# Minibinder variants against an alphaproteobacterial Tat pathway signal sequence domain protein

Target sequence: MRTVSAVAALMSALAVMGPTANAQESAGGQARDEDSSVLAELNKVETVEAGCRSFFLFRNGTDTTLTGFEMSLAVLDRDGIIDRLLTIDAAPLPARRTTLKLFDIPDMACEDVGELILHDIATCADDAGRTIDCFDLLRLSSRAGIPFVP

Starting minibinder, 66 residues: MLVKIVREDDNFYELHITPSGDPDDPNNVEAAAPKSKIKTEADLRAIAEEYAKVLLGFVREYEGLQ

The two are predicted to dock like this:
């Protein structure tokens, strides 16, 4: 008990928890409203014989089904040099749903990928076929150790 | 399962694979496969089946974490 109290005091000094509090604040304060945005997340990567296997998660937090959704990505190597441009067709993204996609970056080990840049949204269309501006709708994230940024 | 060759270069086919066979299914694969490994339609189907299994495994893994 007394050691726990000392640990609790250290845990209170570990209330350096500023990082934890900041994390919660960031999640609550800086995240776009989930009801108004689409999350595009590079969830994991795996080097395979054909290249860098990339696992994407898309969470459509809107009431709008996106029947057209093409991302143009710039793939940068570890020196920051553009290796290639790729187009990923992620459609459809059903309203209020999470969808999972698999995309291989050919002839490139994941260890050699330094960054993915969202260069453009080449196609973005709702279920009425209207073109909309999806670049402002997107939130980008990466859990894979490769930055995925605008 | 629906599989399409959507692009190719000197060495690769780029495949679009929908494991369910429903073109409206949002869970799908875009992958590059070496032409040297695809000489028949049966080769194409076998490779597409391998990619489909990887995607469906990812889907199940994600659902198990919910």
């Amino acid at each position: 008990m007394r050691t726990v109290s000392a640990v609790a005091a250290l845990m209170s000094a570990l209330a350096v928890m500023g990082p934890t509090a900041n994390a919660q604040e960031s999640a609550g304060g800086q995240a776009r409203d989930e009801d108004s945005s689409v999350l595009a997340e590079l969830n994991k990567v795996e080097t395979v014989e054909a290249g860098c296997r990339s696992f994407f998660l898309f969470r459509n937090g809107t009431d709008t089904t996106l029947t057209g959704f093409e991302m143009s990505l710039a793939v940068l190597d570890r020196d920051g040099i553009i290796d290639r441009l790729l187009t990923i067709d992620a459609a459809p993204l059903p309203a209020r749903r999470t969808t999972l996609k698999l995309f291989d970056i050919p002839d490139m080990a994941c260890e050699d990928v330094g960054e993915l840049i969202l260069h453009d949204i080449a196609t973005c269309a709702d279920d009425a076929g209207r073109t909309i501006d999806c670049f402002d709708l997107l939130r980008l994230s990466s859990r894979a150790g490769i930055p995925f940024v605008p | 399962m629906l599989v399409k060759i959507v692009r190719e270069d000197d060495n690769f086919y780029e495949l679009h694979i929908t494991p369910s066979g429903d073109p409206d299914d949002p869970n799908n694969v875009e992958a590059a496969a070496p032409k040297s490994k695809i000489k028949t339609e049966a080769d194409l189907r076998a490779i597409a089946e391998e990619y489909a299994k990887v995607l469906l495994g990812f889907v199940r893994e994600y659902e198990g974490l919910q």

The site on this Tat pathway signal sequence domain protein was a set of strands and nearby loops. The binder's third strand ran beside the target's Leu102 to Asp104 stretch, while its helix lay across target Phe55, Leu57 and Leu100. Charged target residues, including Lys44, Arg53, Asp89 and Asp107, surrounded this hydrophobic surface.

All structures and binding outcomes here were predicted computationally, not measured.

## Trial 1: Y51K + L55E

Y51K + L55E ranked lower than the starting design. On the binder's helix, Tyr51 had touched target Arg53 and hydrogen-bonded to Asp104, while Leu55 had rested on target Leu100. The variant could not be placed reliably. Putting charges against a partly hydrophobic surface was probably costly, though neither mutation could be blamed alone.

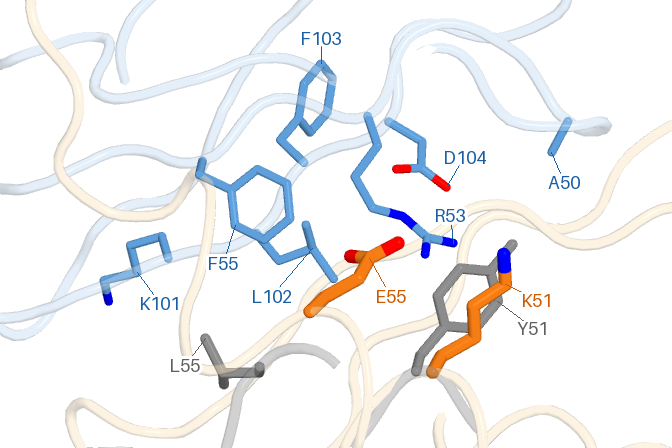
Y51K + L55E overlaid on the earlier pose near target Arg53, Leu102 and Asp104, with old side chains gray, new ones orange and target residues blue. In every panel, a dashed line is a polar contact in that particular model; some don't hold up in repeat predictions, and the text doesn't count them.

## Trial 2: P26W

P26W also ranked lower, so the start remained the current lead. The binder's loop proline had nestled against target Pro92, Pro94 and Thr99. Tryptophan gave no dependable binding arrangement, perhaps because its large rings did not fit there.

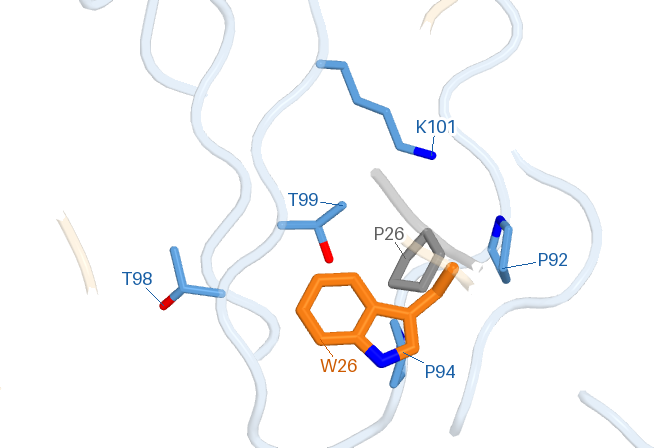
P26W beside target Pro92, Pro94 and Thr99.

## Trial 3: E30Q

E30Q ranked higher and became the current lead. Glu30, on the binder's third strand, had held a negative charge near target Asp89. Glutamine kept the backbone pairing with target Leu102, hydrogen-bonded to the backbone of Thr87 and Asp89, and touched Ile88 and Phe103. A neutral amide likely helped by removing repulsion and supplying a hydrogen-bond donor, although binder Tyr51 lost contact with target Arg53.

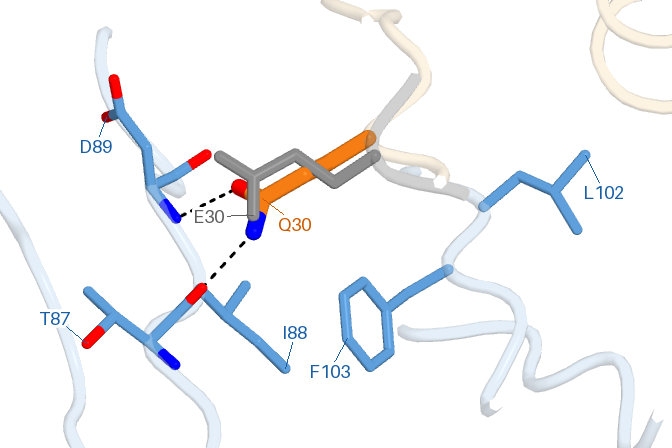
E30Q among target Thr87, Ile88, Asp89 and Phe103.

## Trial 4: V54W

V54W left the ranking about the same and was not kept. The binder's helix valine had touched target Arg53, Phe55 and Leu102. Tryptophan reached Glu46 and Val48 on the target but gave up Leu102, apparently an even trade.

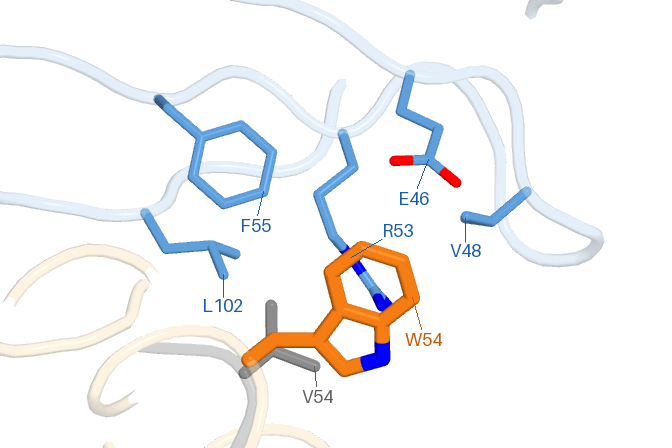
V54W with target Glu46, Val48, Arg53, Phe55 and Leu102.

## Trial 5: D24F

D24F ranked level with the current lead, which stayed. Both aspartate and phenylalanine at this binder loop position only grazed target Pro92, so the side chain was probably too peripheral to matter.

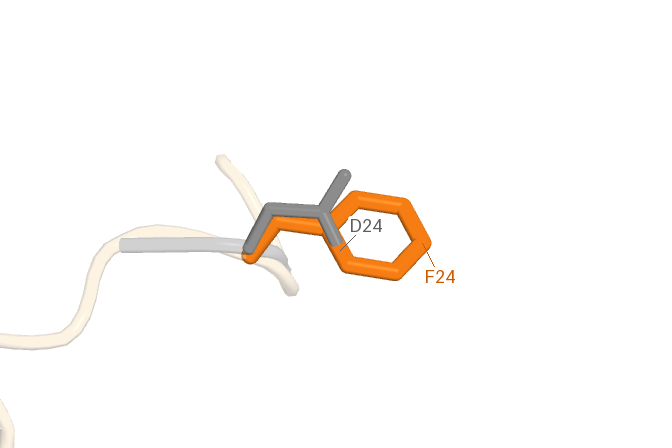
D24F, with no target residue near enough to draw.

## Trial 6: D24S + P26A

The ranking hardly moved with D24S + P26A, and neither was retained. Binder Ser24 skimmed target Pro92 as aspartate had, and Ala26 preserved proline's contacts with target Pro92, Pro94 and Thr99. The proline ring thus seemed dispensable when a small side chain replaced it.

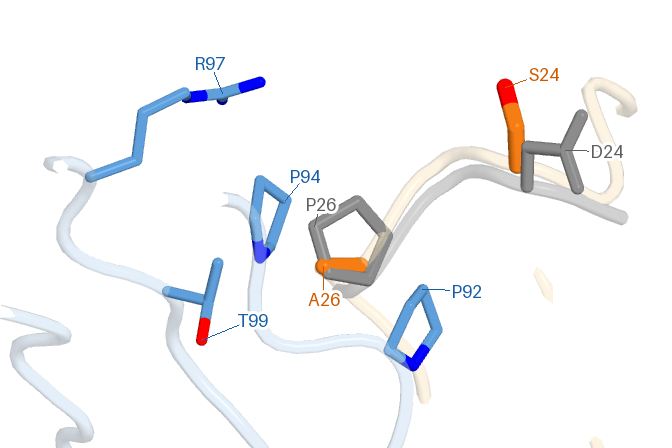
D24S + P26A with target Pro92, Pro94, Arg97 and Thr99.

## Trial 7: P26D

P26D ranked about the same, leaving proline in place. The binder's new aspartate still touched target Pro94 and Thr99, lost Pro92 and formed a salt bridge with Arg97. That charge pair may simply have offset the lost packing.

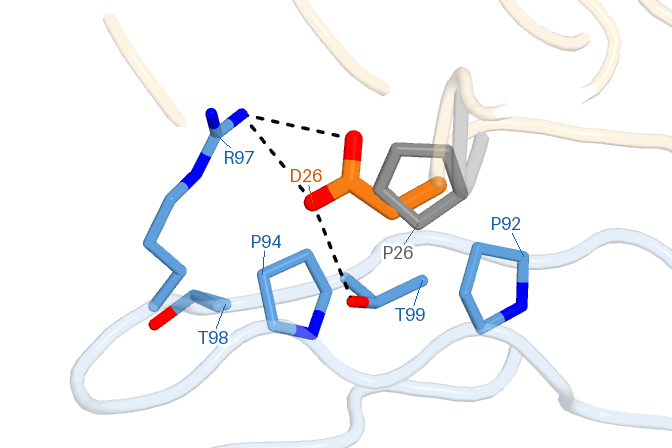
P26D near target Pro92, Pro94, Arg97 and Thr99.

## Trial 8: N11K

N11K ranked far higher and joined E30Q in the current lead. Asn11, in a binder loop, had lacked a steady partner, whereas lysine formed a salt bridge with target Asp107. Binder Ala32 also gained a backbone hydrogen bond to target Asp104. The long, positive side chain plausibly secured this acidic end of the site.

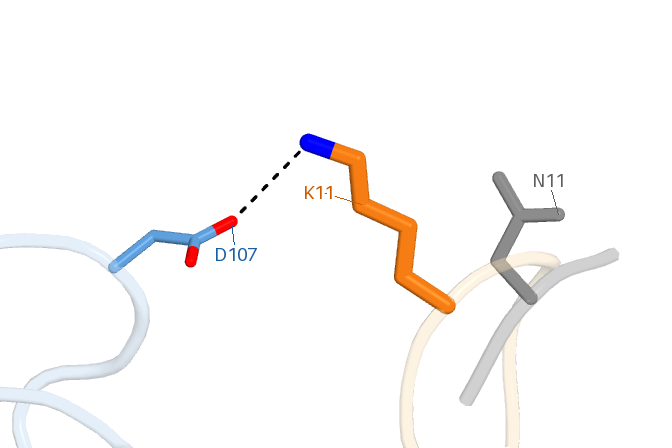
N11K and target Asp107.

## Trial 9: D24S + L55A

With D24S + L55A, the design ranked lower and was dropped. Binder Leu55 had by now covered target Leu100, Lys101 and Leu102, but alanine scarcely reached Leu102. The binder's Asn27 and Asn28 also lost hydrogen bonds to that strand. Position 24 remained at the margin of target Pro92, and D24S had been tolerated in trial 6, so lost bulk at 55 was the likelier cause.

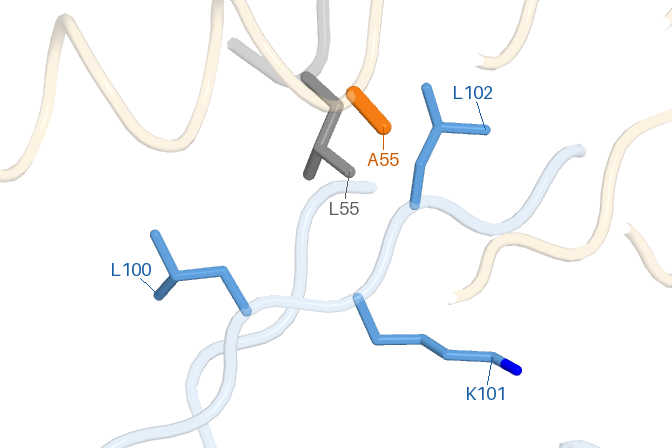
L55A opposite target Leu100, Lys101 and Leu102.

## Trial 10: A31M + E50Y

A31M + E50Y ranked lower, and the current lead stood. On the binder's third strand, methionine pressed against target Asp104, which alanine had only brushed. On the helix, Tyr50 replaced Glu50's salt bridge to target Arg53 with a hydrogen bond and packing. Binder Lys11 also lost its bridge to target Asp107, and binder Ala32 its hydrogen bond. The missing charge pairs could explain the drop, but the mutations were not tested separately.

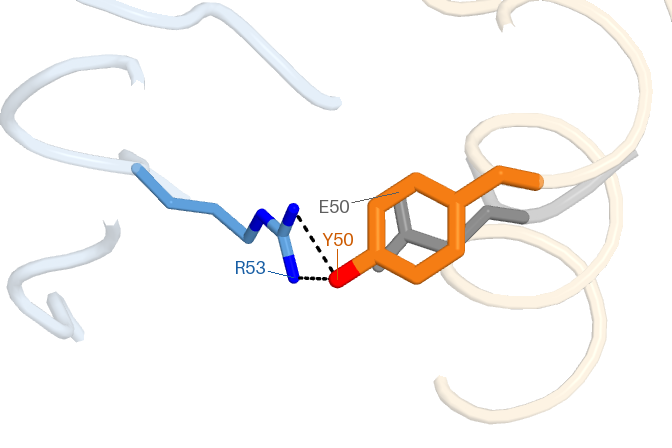
E50Y beside target Arg53.

## Trial 11: E50A + L55Y

E50A + L55Y ranked far lower and was discarded. Alanine removed the binder's salt bridge to target Arg53. Tyrosine retained leucine's contacts with target Leu100 and Leu102, lost Lys101 and hydrogen-bonded to the Leu100 backbone. Binder Ala32 again lost its bond to target Asp104. Removing Glu50 was a plausible cause, though this pair alone could not establish that.

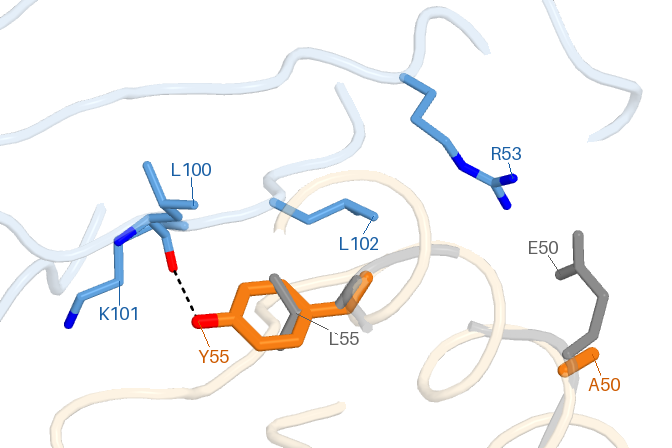
E50A + L55Y with target Arg53, Leu100, Lys101 and Leu102.

## Trial 12: N28S + V29F

N28S + V29F ranked alongside the current lead without replacing it. In the binder's loop, Ser28 hydrogen-bonded to target Lys101, where asparagine had paired with the Leu102 backbone. Binder Phe29 leaned on target Leu102 just as valine had. Packing gained elsewhere came with lost hydrogen bonds along the target strand, and these may have cancelled out.

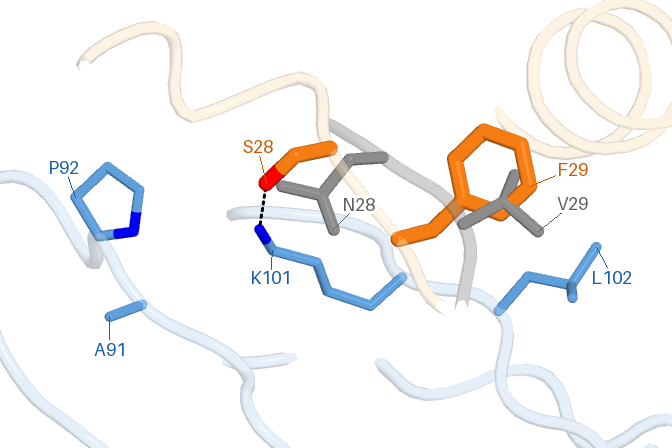
N28S + V29F near target Ala91, Pro92, Lys101 and Leu102.

## Trial 13: E14M

E14M ranked higher and was carried forward. Glu14, on the binder's second strand, had no consistent target contact, and methionine only brushed target Pro106, too little to explain the result. The benefit may have been indirect: a negative charge was gone near an acidic stretch, and binder Phe12 and Ala32 gained packing against target Ala50 and Asp104, respectively.

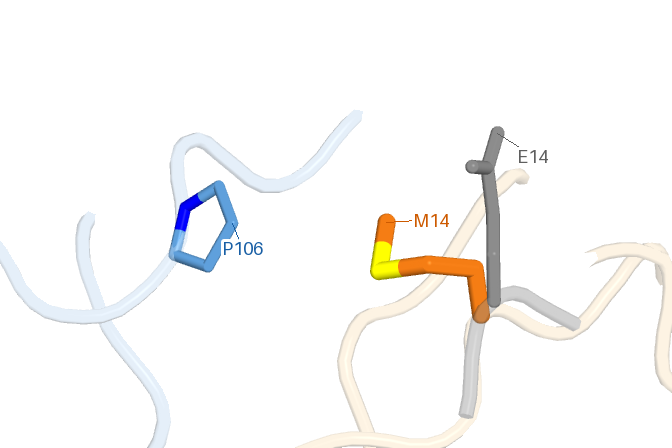
E14M near target Pro106.

## Trial 14: V29F + L55Y

Together, V29F + L55Y ranked higher, and both entered the current lead. Binder Phe29 kept valine's contact with target Leu102. Binder Tyr55 covered target Leu100, Lys101 and Leu102 as leucine had, and added a hydrogen bond to the Leu100 backbone. Binder Asn28 switched its hydrogen bonding from target Leu102 to Ala91 and Lys101.

Tyrosine may suit this strand by offering both a ring for packing and a hydroxyl for the backbone, although neither mutation was isolated. Its presence here also suggested that trial 11 had suffered mainly from E50A.

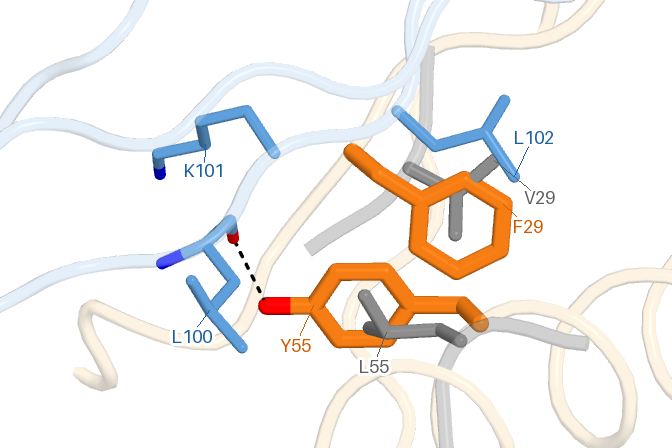
V29F + L55Y against target Leu100, Lys101 and Leu102.

## Trial 15: F12E

F12E ranked far lower and was rejected. Phe12, on the binder's second strand, had sat against target Ala50, Pro106 and Asp107. With glutamate, no trustworthy complex emerged. Losing the ring and placing an acid beside target Asp107 probably both hurt.

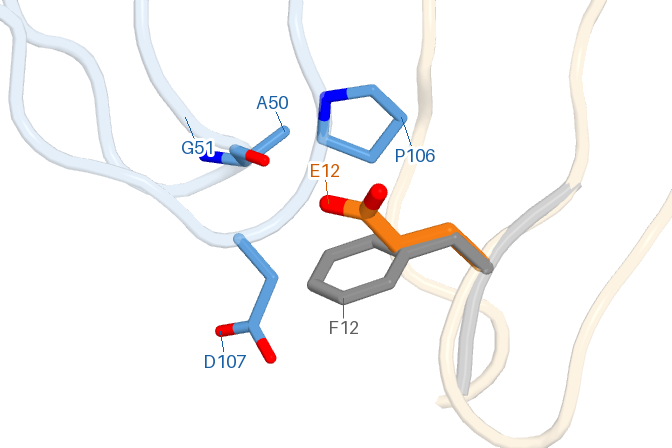
F12E overlaid on the earlier pose, with target Ala50, Gly51, Pro106 and Asp107.

## Trial 16: A31L

A31L made no real difference to the ranking and was left out. Binder Ala31 had only skimmed target Arg53, Leu102 and Asp104, while leucine settled against all three and Phe103. The contacts did not explain why this fuller packing brought no gain.

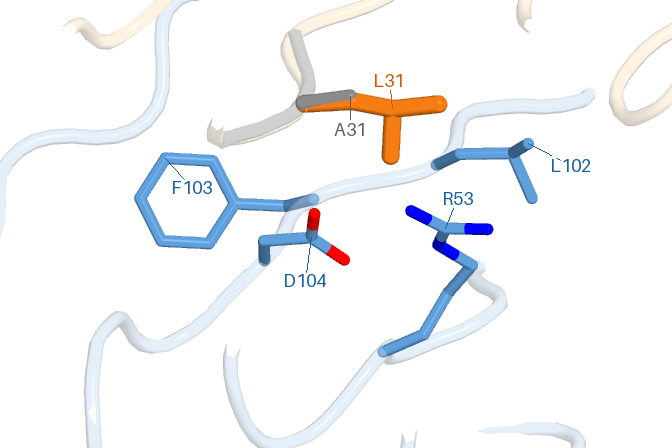
A31L among target Arg53, Leu102, Phe103 and Asp104.

## The final design and what the target wants

The best design carried N11K + E14M + V29F + E30Q + L55Y. It ranked far higher than the start, with a confidently predicted interface.

Final sequence: MLVKIVREDDKFYMLHITPSGDPDDPNNFQAAAPKSKIKTEADLRAIAEEYAKVYLGFVREYEGLQ

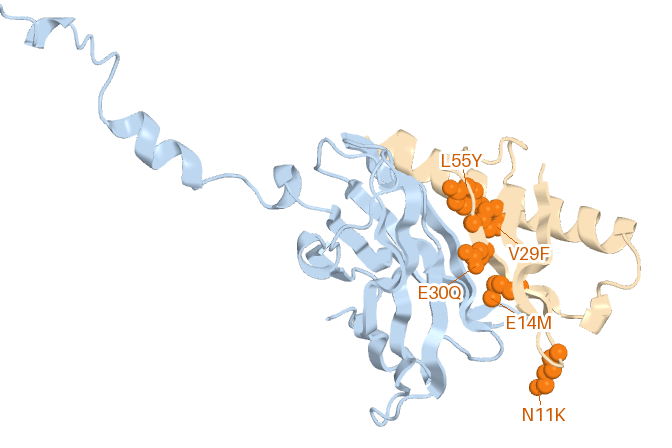
The final complex, with the target pale blue, the binder pale orange and side chains that differ from the start as orange spheres.

The predictions favored a binder strand paired with the backbone of target Leu102 and Asp104, with a neutral amide at binder position 30 facing target Asp89. Around target Pro106 and Asp107, they preferred a binder with lysine at 11, an aromatic ring at 12 and methionine over glutamate at 14.

Over the target's hydrophobic center, they favored binder Phe29 together with Tyr55, alongside Val54, Phe58, Val59 and Tyr62. At the rim, binder Lys37 and Glu61 paired with target Glu49 and Lys44, though neither was varied. Binder Glu50 seemed worth keeping, although its salt bridge was not among the final contacts.

The predictions argued against acids at binder positions 12 and 30, tryptophan at 26 and, on evidence from paired mutations, charges at 51 and 55 or a very small side chain at 55. Extra bulk at 24, 31 or 54 offered no predicted advantage.